# Binder design against a bacterial glyoxalase-like domain protein

The target was a glyoxalase-like domain protein from bacteria.

Target sequence: MKRKPNVSYRYHHMGVPTSEQRPGEHYSSTFRMYTSGGEDPGGFRIQFHRFESGSCLHPLIQSTPHVAFQVDDLEAAVADERLLLGPYEPFSGFRVAIIEEEGVPIELIETELTEDEIWGEPKASSVIYPEETVPLSAQEVIRS

Starting minibinder sequence: MESEKLKEFYKKVIKKYKEVAGDEDSAEFEVLPEFVEEIAEKLENAYVQVKIYEGFVFLFWKDEEGYLNVRIEPLKQ

Predicted complex (target, then binder):
Amino acid sequence: MKRKPNVSYRYHHMGVPTSEQRPGEHYSSTFRMYTSGGEDPGGFRIQFHRFESGSCLHPLIQSTPHVAFQVDDLEAAVADERLLLGPYEPFSGFRVAIIEEEGVPIELIETELTEDEIWGEPKASSVIYPEETVPLSAQEVIRS
Amino acid sequence: MESEKLKEFYKKVIKKYKEVAGDEDSAEFEVLPEFVEEIAEKLENAYVQVKIYEGFVFLFWKDEEGYLNVRIEPLKQ
């Protein structure tokens, strides 16, 4: 499998499916998935995902570790690839897609957020699952 | 960038959701024949596509029999 020649790729994180409940999980009701890990400074940026039955995500995403790269041109990065999810923008400034190459899920992220904004706060570190990240201010208007 | 037909689709699905979903649960519908071509283009060959429109999350996919489906739920706060 080949990277696009005019796109820059930088390792962002690895995601590993697990059946074990882990401390500090954040839940995505949209994807029926718990996510934990990856936020330790200086660590290897490895996240774990635990899936409930009825998740809409592709079976490969639920069964196979994926590698995520930050890219400088998401549209170019996904061109002519087999898309498993997206592209979509769960919140302003953070765009994601998951492609498949030779049975391996590859996540592609285009964002201007800093490492601290992505990983530095518990809520910010779950930015990959926008419905569980730092409350987008507009989403809490009615509760108040 | 959104076509008028796609906006019509979203509005019909939201209306149908409000008729059948009681307590902010999700609802799933088969995409009606009149919208199949528009939604198939929006899917862009993705296994699952996601769209946020007017406070709702829409998930699109093609089932094992080849029919296009949509799931709608409120955007979580």
């Amino acid at each position: 499998m080949k990277r696009k020649p005019n796109v820059s790729y930088r390792y962002h994180h690895m995601g590993v499916p697990t059946s074990e409940q882990r401390p500090g999980e954040h839940y995505s009701s949209t994807f029926r998935m718990y996510t934990s890990g990856g936020e330790d400074p200086g660590g290897f940026r490895i996240q774990f995902h635990r899936f409930e039955s009825g998740s809409c995500l592709h079976p490969l995403i639920q069964s196979t570790p994926h590698v995520a790269f930050q890219v400088d041109d998401l549209e170019a990065a996904v061109a002519d690839e087999r898309l498993l999810l997206g592209p979509y923008e769960p919140f302003s400034g953070f765009r994601v897609a998951i492609i498949e190459e030779e049975g391996v899920p590859i996540e592609l992220i285009e964002t201007e957020l800093t490492e601290d904004e992505i990983w530095g706060e518990p809520k910010a570190s779950s930015v990959i699952y926008p419905e569980e990240t730092v409350p987008l201010s507009a989403q809490e208007v009615i509760r108040s | 960038m959104e076509s008028e037909k796609l906006k019509e689709f979203y509005k019909k699905v939201i209306k149908k959701y409000k008729e059948v979903a009681g307590d902010e649960d999700s609802a799933e519908f088969e995409v009606l024949p009149e919208f199949v071509e528009e939604i198939a283009e929006k899917l862009e060959n993705a296994y699952v596509q996601v769209k946020i429109y007017e406070g709702f999350v829409f998930l699109f996919w093609k089932d094992e029999e080849g029919y296009l489906n949509v799931r709608i739920e409120p955007l979580k706060q």

Every structure and outcome here reflects how a predictive model saw the interface, and none was measured in a laboratory.

## The second strand and its surroundings

The first mutant, Tyr47Ile + Val50Tyr, had far lower predicted affinity than its parent, the starting design. In the parent, the binder's loop residue Tyr47 lay against target His58, Pro59 and Leu84 and shared a backbone hydrogen bond with target Leu83. Val50, on the binder's second strand, met the rings of target Phe31 and Tyr88. The mutant could not be placed reliably on the target. Losing a ring at one site or crowding one into the other could each have been responsible.

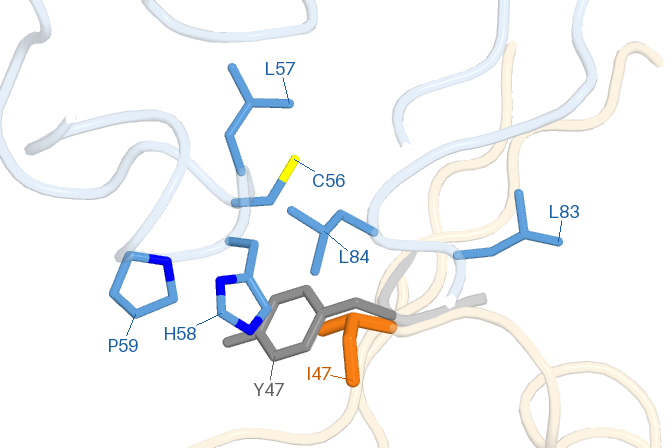
Tyr47Ile near target His58, Pro59, Leu83 and Leu84, with the old side chain in gray, the new one in orange and target residues in blue. Throughout, dashed lines are the polar contacts of just the one model drawn; only those that persist from model to model count as bonds in the text.

Tyr47Phe + Arg71Ile was predicted to be strongly deleterious. The first mutation removed only a hydroxyl. The second, on the binder's fourth strand, removed an arginine that hydrogen-bonded to the backbone of target Thr30, although it also lay near the like charge of target Arg32. No dependable binding mode emerged. Keeping the ring and removing a possible repulsion were evidently not enough, but neither mutation was tested alone.

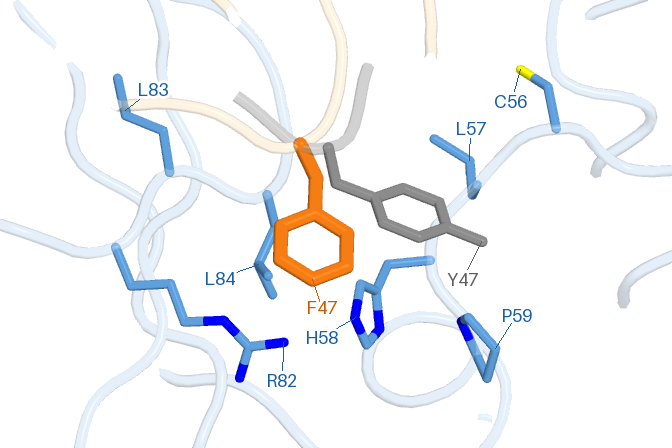
Tyr47Phe, overlaid on the parent's pose, beside target His58, Pro59, Leu83 and Leu84.

For Leu32Thr, the predicted effect was negative. This binder loop residue had no consistent contact with the target, yet the mutant's position in the complex became uncertain. Direct contacts did not explain the result. Leucine may have supported the binder's own fold in a way that the smaller, more polar threonine could not.

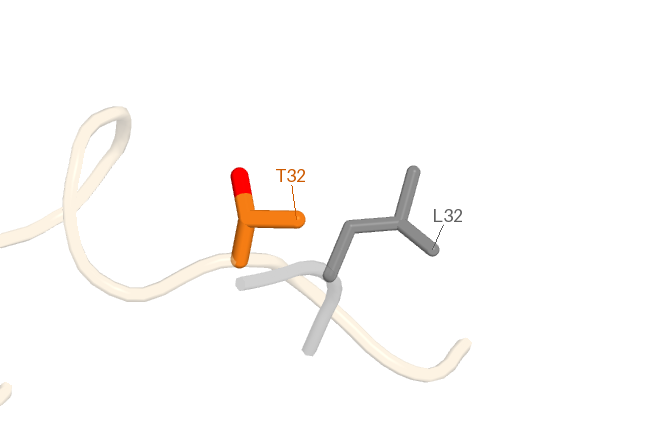
Leu32Thr in the binder, with no target residue near enough to be shown.

Val48Ala was computed to be favorable, and this mutant became the parent. On the binder's second strand, valine had formed backbone hydrogen bonds with target Leu84 and Gly86 while resting against target Leu85. Alanine gave up that packing but kept the hydrogen bonds. Elsewhere, binder Glu28 gained a salt bridge with target Arg32, and binder Trp61 reached target Cys56. The benefit may have come from these new interactions, with position 48 serving mainly through its backbone.

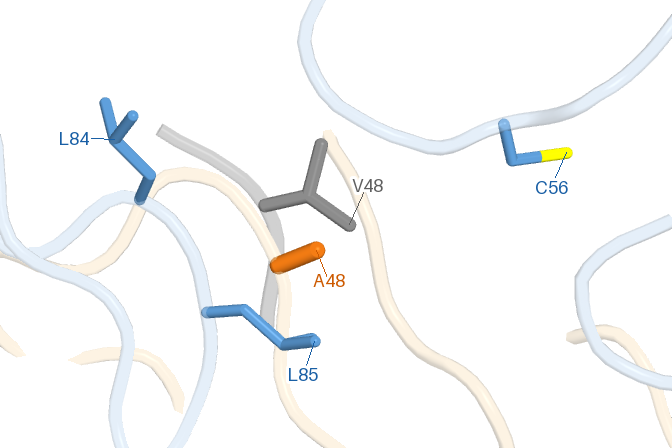
Val48Ala beside target Cys56, Leu84 and Leu85.

Predicted affinity was much lower with Val50Phe. The binder's valine had fitted against target Phe31 and Tyr88, whereas phenylalanine gave no trustworthy model of the complex. An aromatic patch can look like a natural home for another ring, but the ring needs room. Here it probably held the binder's second strand too far from the target backbone.

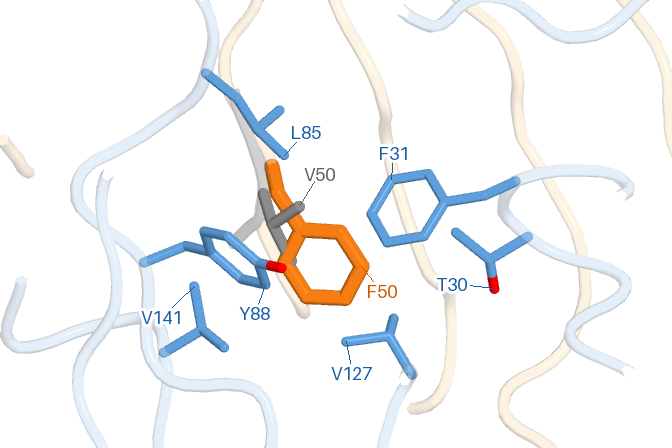
Val50Phe among target Thr30, Phe31, Leu85, Tyr88 and Val127.

Lys16Tyr, in the binder's first helix, was predicted to be harmful. Neither residue made a lasting contact with the target, but the mutant lost the hydrogen bond from binder Gln49 to the backbone of target Gly86. Replacing a flexible, charged side chain with a ring may have disturbed the second strand indirectly, though the contacts did not show how.

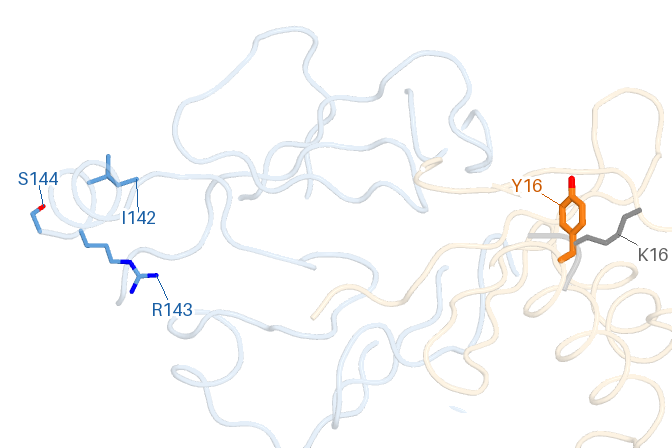
Lys16Tyr with target Ile142, Arg143 and Ser144.

Ala48Pro had a large negative predicted effect. The parent's alanine was held by main-chain hydrogen bonds to target Leu84 and Gly86, and with proline the binder found no well-defined position. Proline has no amide hydrogen to donate and restricts the shape of the backbone, so it most likely broke this strand-like pairing.

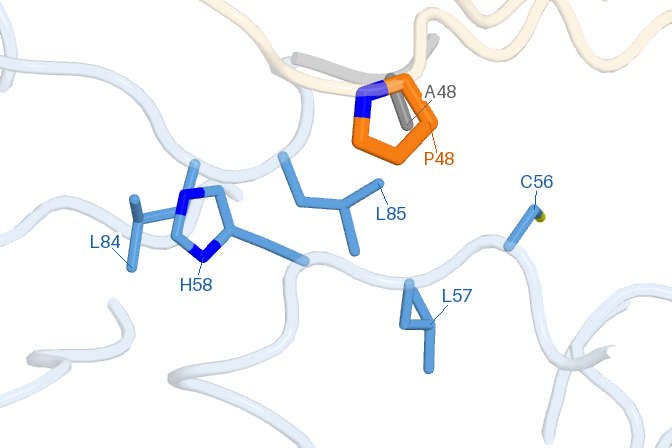
Ala48Pro near target Cys56, His58, Leu84 and Leu85.

Ala48Ile was predicted to be neutral, and alanine was retained. Isoleucine packed against target Cys56 and Leu85 but lost the backbone bonds to target Leu84 and Gly86. The binder shifted, its Asn45 pairing with the backbone of target Leu83 and its Leu75 meeting target Val127, while the salt bridge to target Arg32 and some other packing disappeared. Gains and losses apparently balanced. Since isoleucine matched alanine although valine had not, size alone could not explain this position.

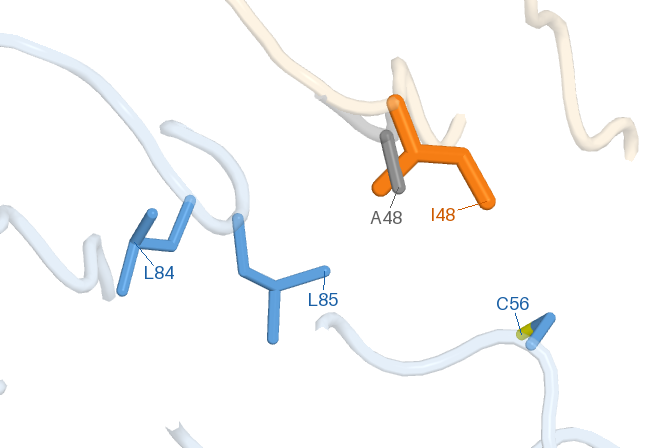
Ala48Ile beside target Cys56, Leu84 and Leu85.

Val50Trp was computed to be highly unfavorable. The valine's contacts with target Phe31 and Tyr88 gave way to a complex with no reliable geometry. Tryptophan is bulkier still than phenylalanine, and the result supported the inference that this site had little space to spare.

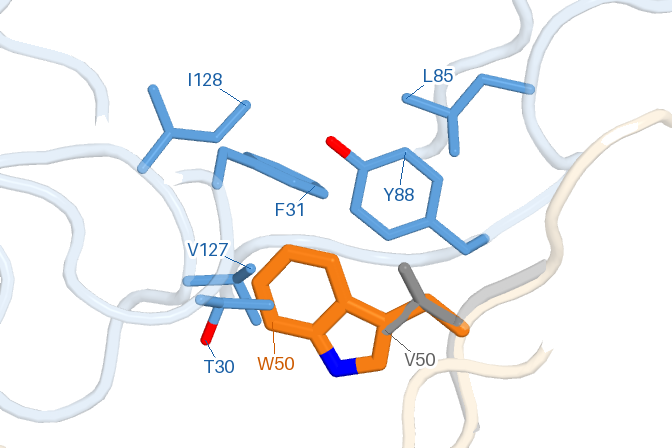
Val50Trp, overlaid on the parent's pose, among target Phe31, Leu85, Tyr88 and Val127.

## The strands facing target Ser29, Thr30 and Cys56

The predicted effect of Glu73Thr was positive, and the mutation was carried forward with Val48Ala. From the binder's fourth strand, glutamate had lain against target Ser29 and Thr30 and hydrogen-bonded to both, including the Thr30 backbone. Threonine kept only the packing on Ser29 and a hydrogen bond to Thr30, and binder Leu59 lost touch with target Cys56. The benefit therefore did not come from added contacts. A short, neutral side chain may have cost less to immobilize and strip of water than a long, charged one.

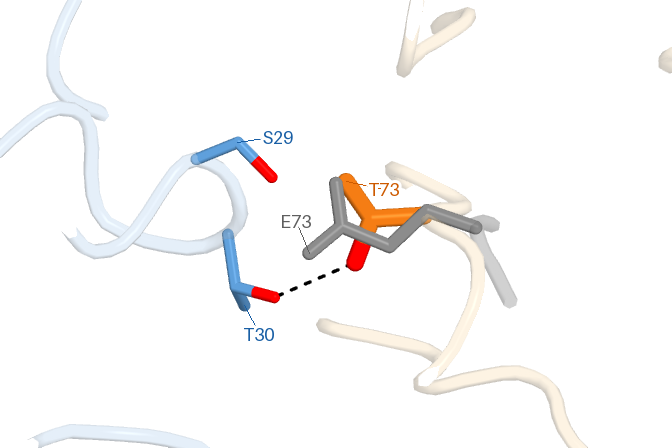
Glu73Thr next to target Ser29 and Thr30.

Leu59Ser, on the binder's third strand, was predicted to be deleterious. Leucine in the new parent sat against target Thr30 and Phe31, whereas serine only grazed target Thr30 and Cys56. A small polar side chain probably left this part of the interface underfilled and buried too little nonpolar surface.

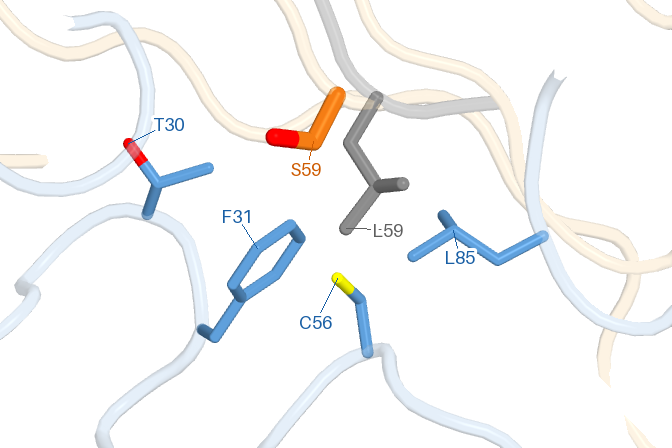
Leu59Ser facing target Thr30, Phe31, Cys56 and Leu85.

With Leu59Val, predicted affinity was higher, and the mutant replaced the parent. Valine exchanged leucine's contacts with target Thr30 and Phe31 for packing against target Cys56. Binder Thr73 and Leu75 also settled onto target Pro130, and binder Lys76 formed a backbone hydrogen bond with that proline. Valine is nonpolar, unlike serine, and its compact, beta-branched shape suits a strand. It may have kept the site filled while letting the binder's C-terminal end approach the target.

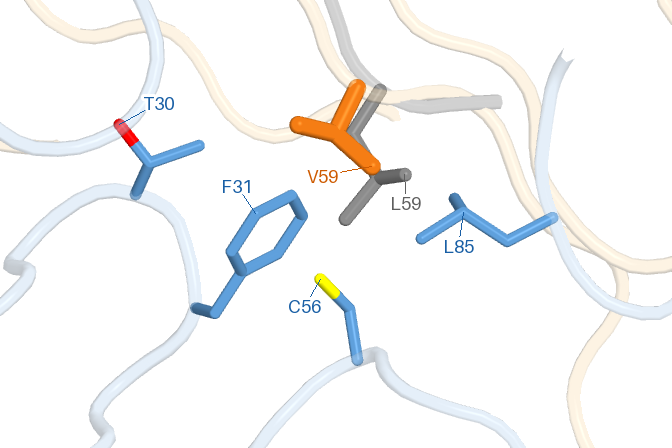
Leu59Val facing target Thr30, Phe31, Cys56 and Leu85.

## Loops at the edge of the interface

Asp25Glu was predicted to be harmless but no improvement, and it was not kept. The aspartate in this binder loop lay near target Glu131, another negative charge. The longer glutamate came into contact with Glu131 but preserved the charge mismatch, which may explain why so little changed.

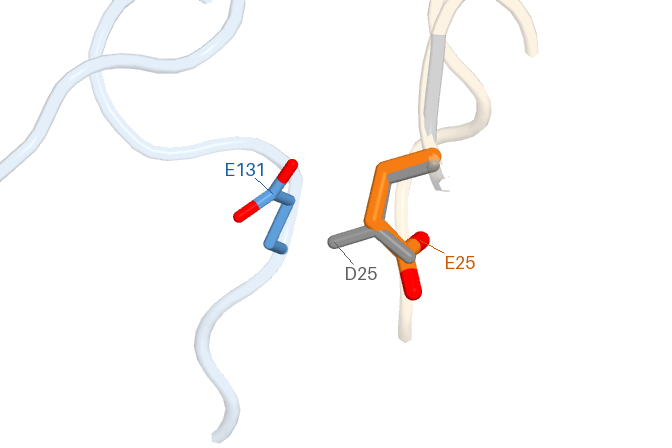
Asp25Glu beside target Glu131.

At the neighboring binder position, Ser26Asp was computed to be unfavorable. Serine had only brushed target Ser29, and aspartate found no regular partner. The binder moved, bringing its Tyr67 onto target Arg143 and its Thr73 onto target Thr30. In exchange, it lost the packing of Val50 on target Phe31 and of Thr73 on target Pro130, along with the salt bridge from Glu28 to target Arg32. Another negative charge in an already acidic stretch may have reshaped the loop.

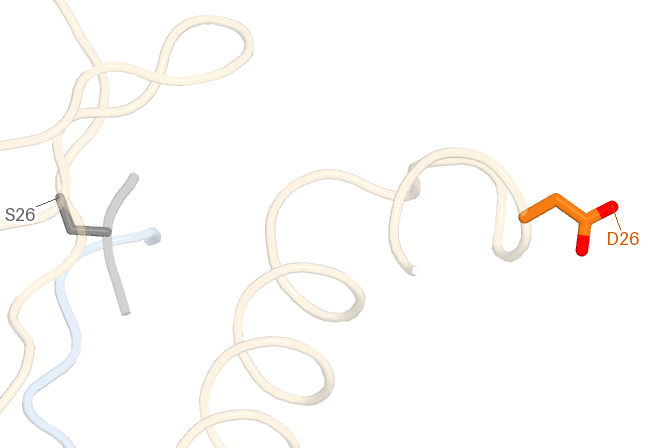
Ser26Asp, with the parent overlaid on the mutant's pose and no target residue near enough to be shown.

Lys76Gln left predicted affinity about the same, so lysine stayed. Near the binder's C-terminus, lysine had made backbone hydrogen bonds with target Ser125 and Pro130 and rested against target Glu131. In a shifted complex, glutamine instead paired with the backbone of target Ser126 and leaned on Pro130. The binder gained contacts with target Leu85 and Thr30, while its Ile52 left target Val127 and its Thr73 and Leu75 left Pro130. This end of the binder seemed to have alternative arrangements of similar merit.

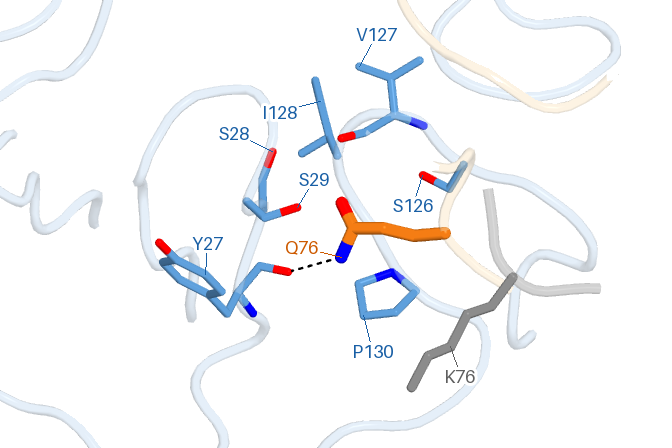
Lys76Gln, with the parent overlaid on the mutant's pose, near target Ser29, Ser126, Val127 and Pro130.

## The surface around target Val127 and Pro130

Ile52Val + Leu75Ile was predicted to be beneficial, and both mutations passed into the parent. On the binder's second strand, the shorter valine kept only a glancing contact with target Val127, where isoleucine had packed. In the binder's C-terminal loop, Ile75 retained leucine's contact with target Pro130 and also reached target Ser125. The broader contact could have helped, as could the room freed at position 52, but their effects were not separated.

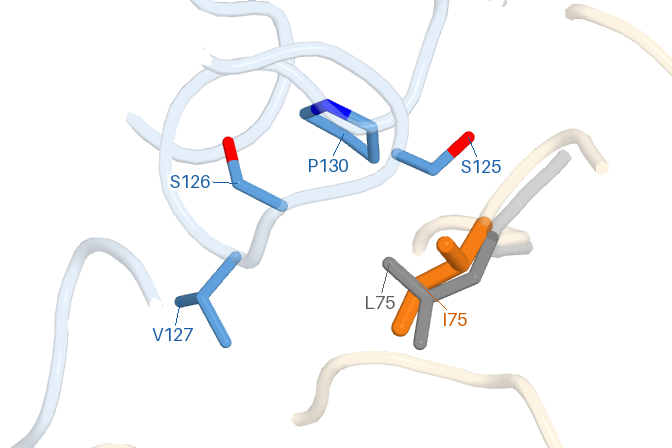
Leu75Ile beside target Ser125, Ser126, Val127 and Pro130.

Val50Met was predicted to be very harmful. Methionine kept the contacts with target Phe31 and Tyr88 and extended to target Pro130. However, binder Thr73 and Ile75 came away from Pro130, and binder Lys76 lost its hydrogen bond to target Ser125. New contacts from binder Arg71 and Thr73 to target Thr30 did not compensate. Even a flexible side chain appeared too large here, perhaps because it wedged the binder's C-terminal end away from the target.

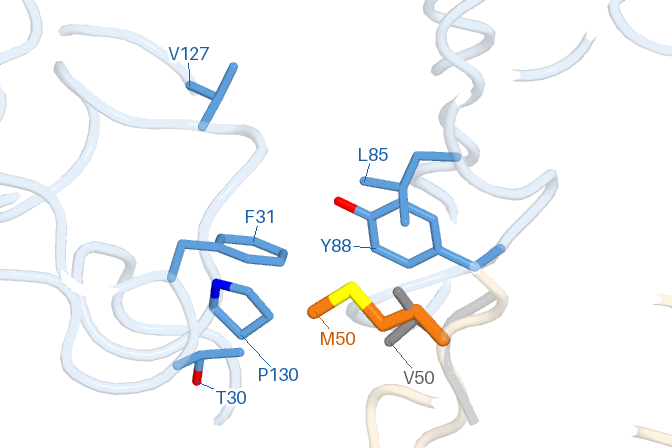
Val50Met among target Phe31, Tyr88, Val127 and Pro130.

Thr73Glu, a return to the starting residue, gave far lower predicted affinity. Glutamate recovered its hydrogen bonds and packing with target Ser29 and Thr30 but gave up threonine's contact with target Pro130. Binder Ile75 separated from target Ser125 and Pro130, and binder Lys76 lost its bond to Ser125. The exchange thus favored threonine in both directions, and this time the extra hydrogen bonds seemed to come at the expense of the neighboring contact patch.

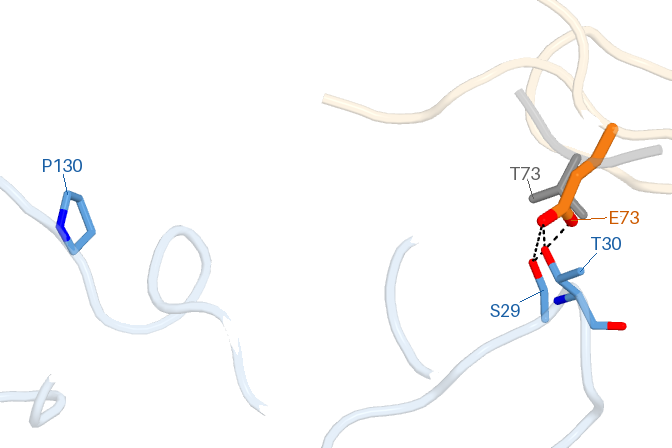
Thr73Glu near target Ser29, Thr30 and Pro130.

## The interface as a whole

The best design carried Val48Ala + Ile52Val + Leu59Val + Glu73Thr + Leu75Ile. Its predicted affinity was far higher than that of the starting design, and its interface was modelled with confidence.

Final binder sequence: MESEKLKEFYKKVIKKYKEVAGDEDSAEFEVLPEFVEEIAEKLENAYAQVKVYEGFVFVFWKDEEGYLNVRITPIKQ

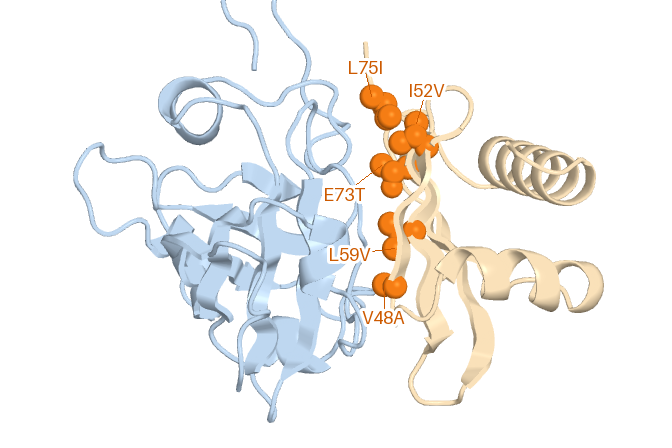
The whole final complex, with the target in pale blue, the binder in pale orange and side chains that differ from the start as orange spheres.

The predictions favored a binder that paired its backbone with target Leu83, Leu84 and Gly86 through positions 47 and 48, supported by a hydrogen bond from binder Gln49. Alanine suited position 48, and isoleucine was tolerated in a shifted arrangement. Binder Tyr47 covered target His58 and Leu84, while binder Arg71 bonded to the backbone of target Ser29 and Thr30, though neither was mutated alone. Binder Glu28 supplied a negative charge opposite target Arg32.

Elsewhere, the predictions favored compact, beta-branched side chains on the binder: valine at 50 against target Phe31 and Tyr88, valine at 59 against target Cys56, and threonine at 73 against target Pro130. Binder Val52 and Ile75 were favored as a pair, with Ile75 and the Lys76 backbone holding target Ser125 and Pro130.

They disfavored proline at binder position 48, every larger residue tried at 50, serine at 59 and glutamate at 73. Lys16Tyr, Ser26Asp and Leu32Thr also carried predicted costs, so a binder position with little or no target contact was not necessarily free to vary.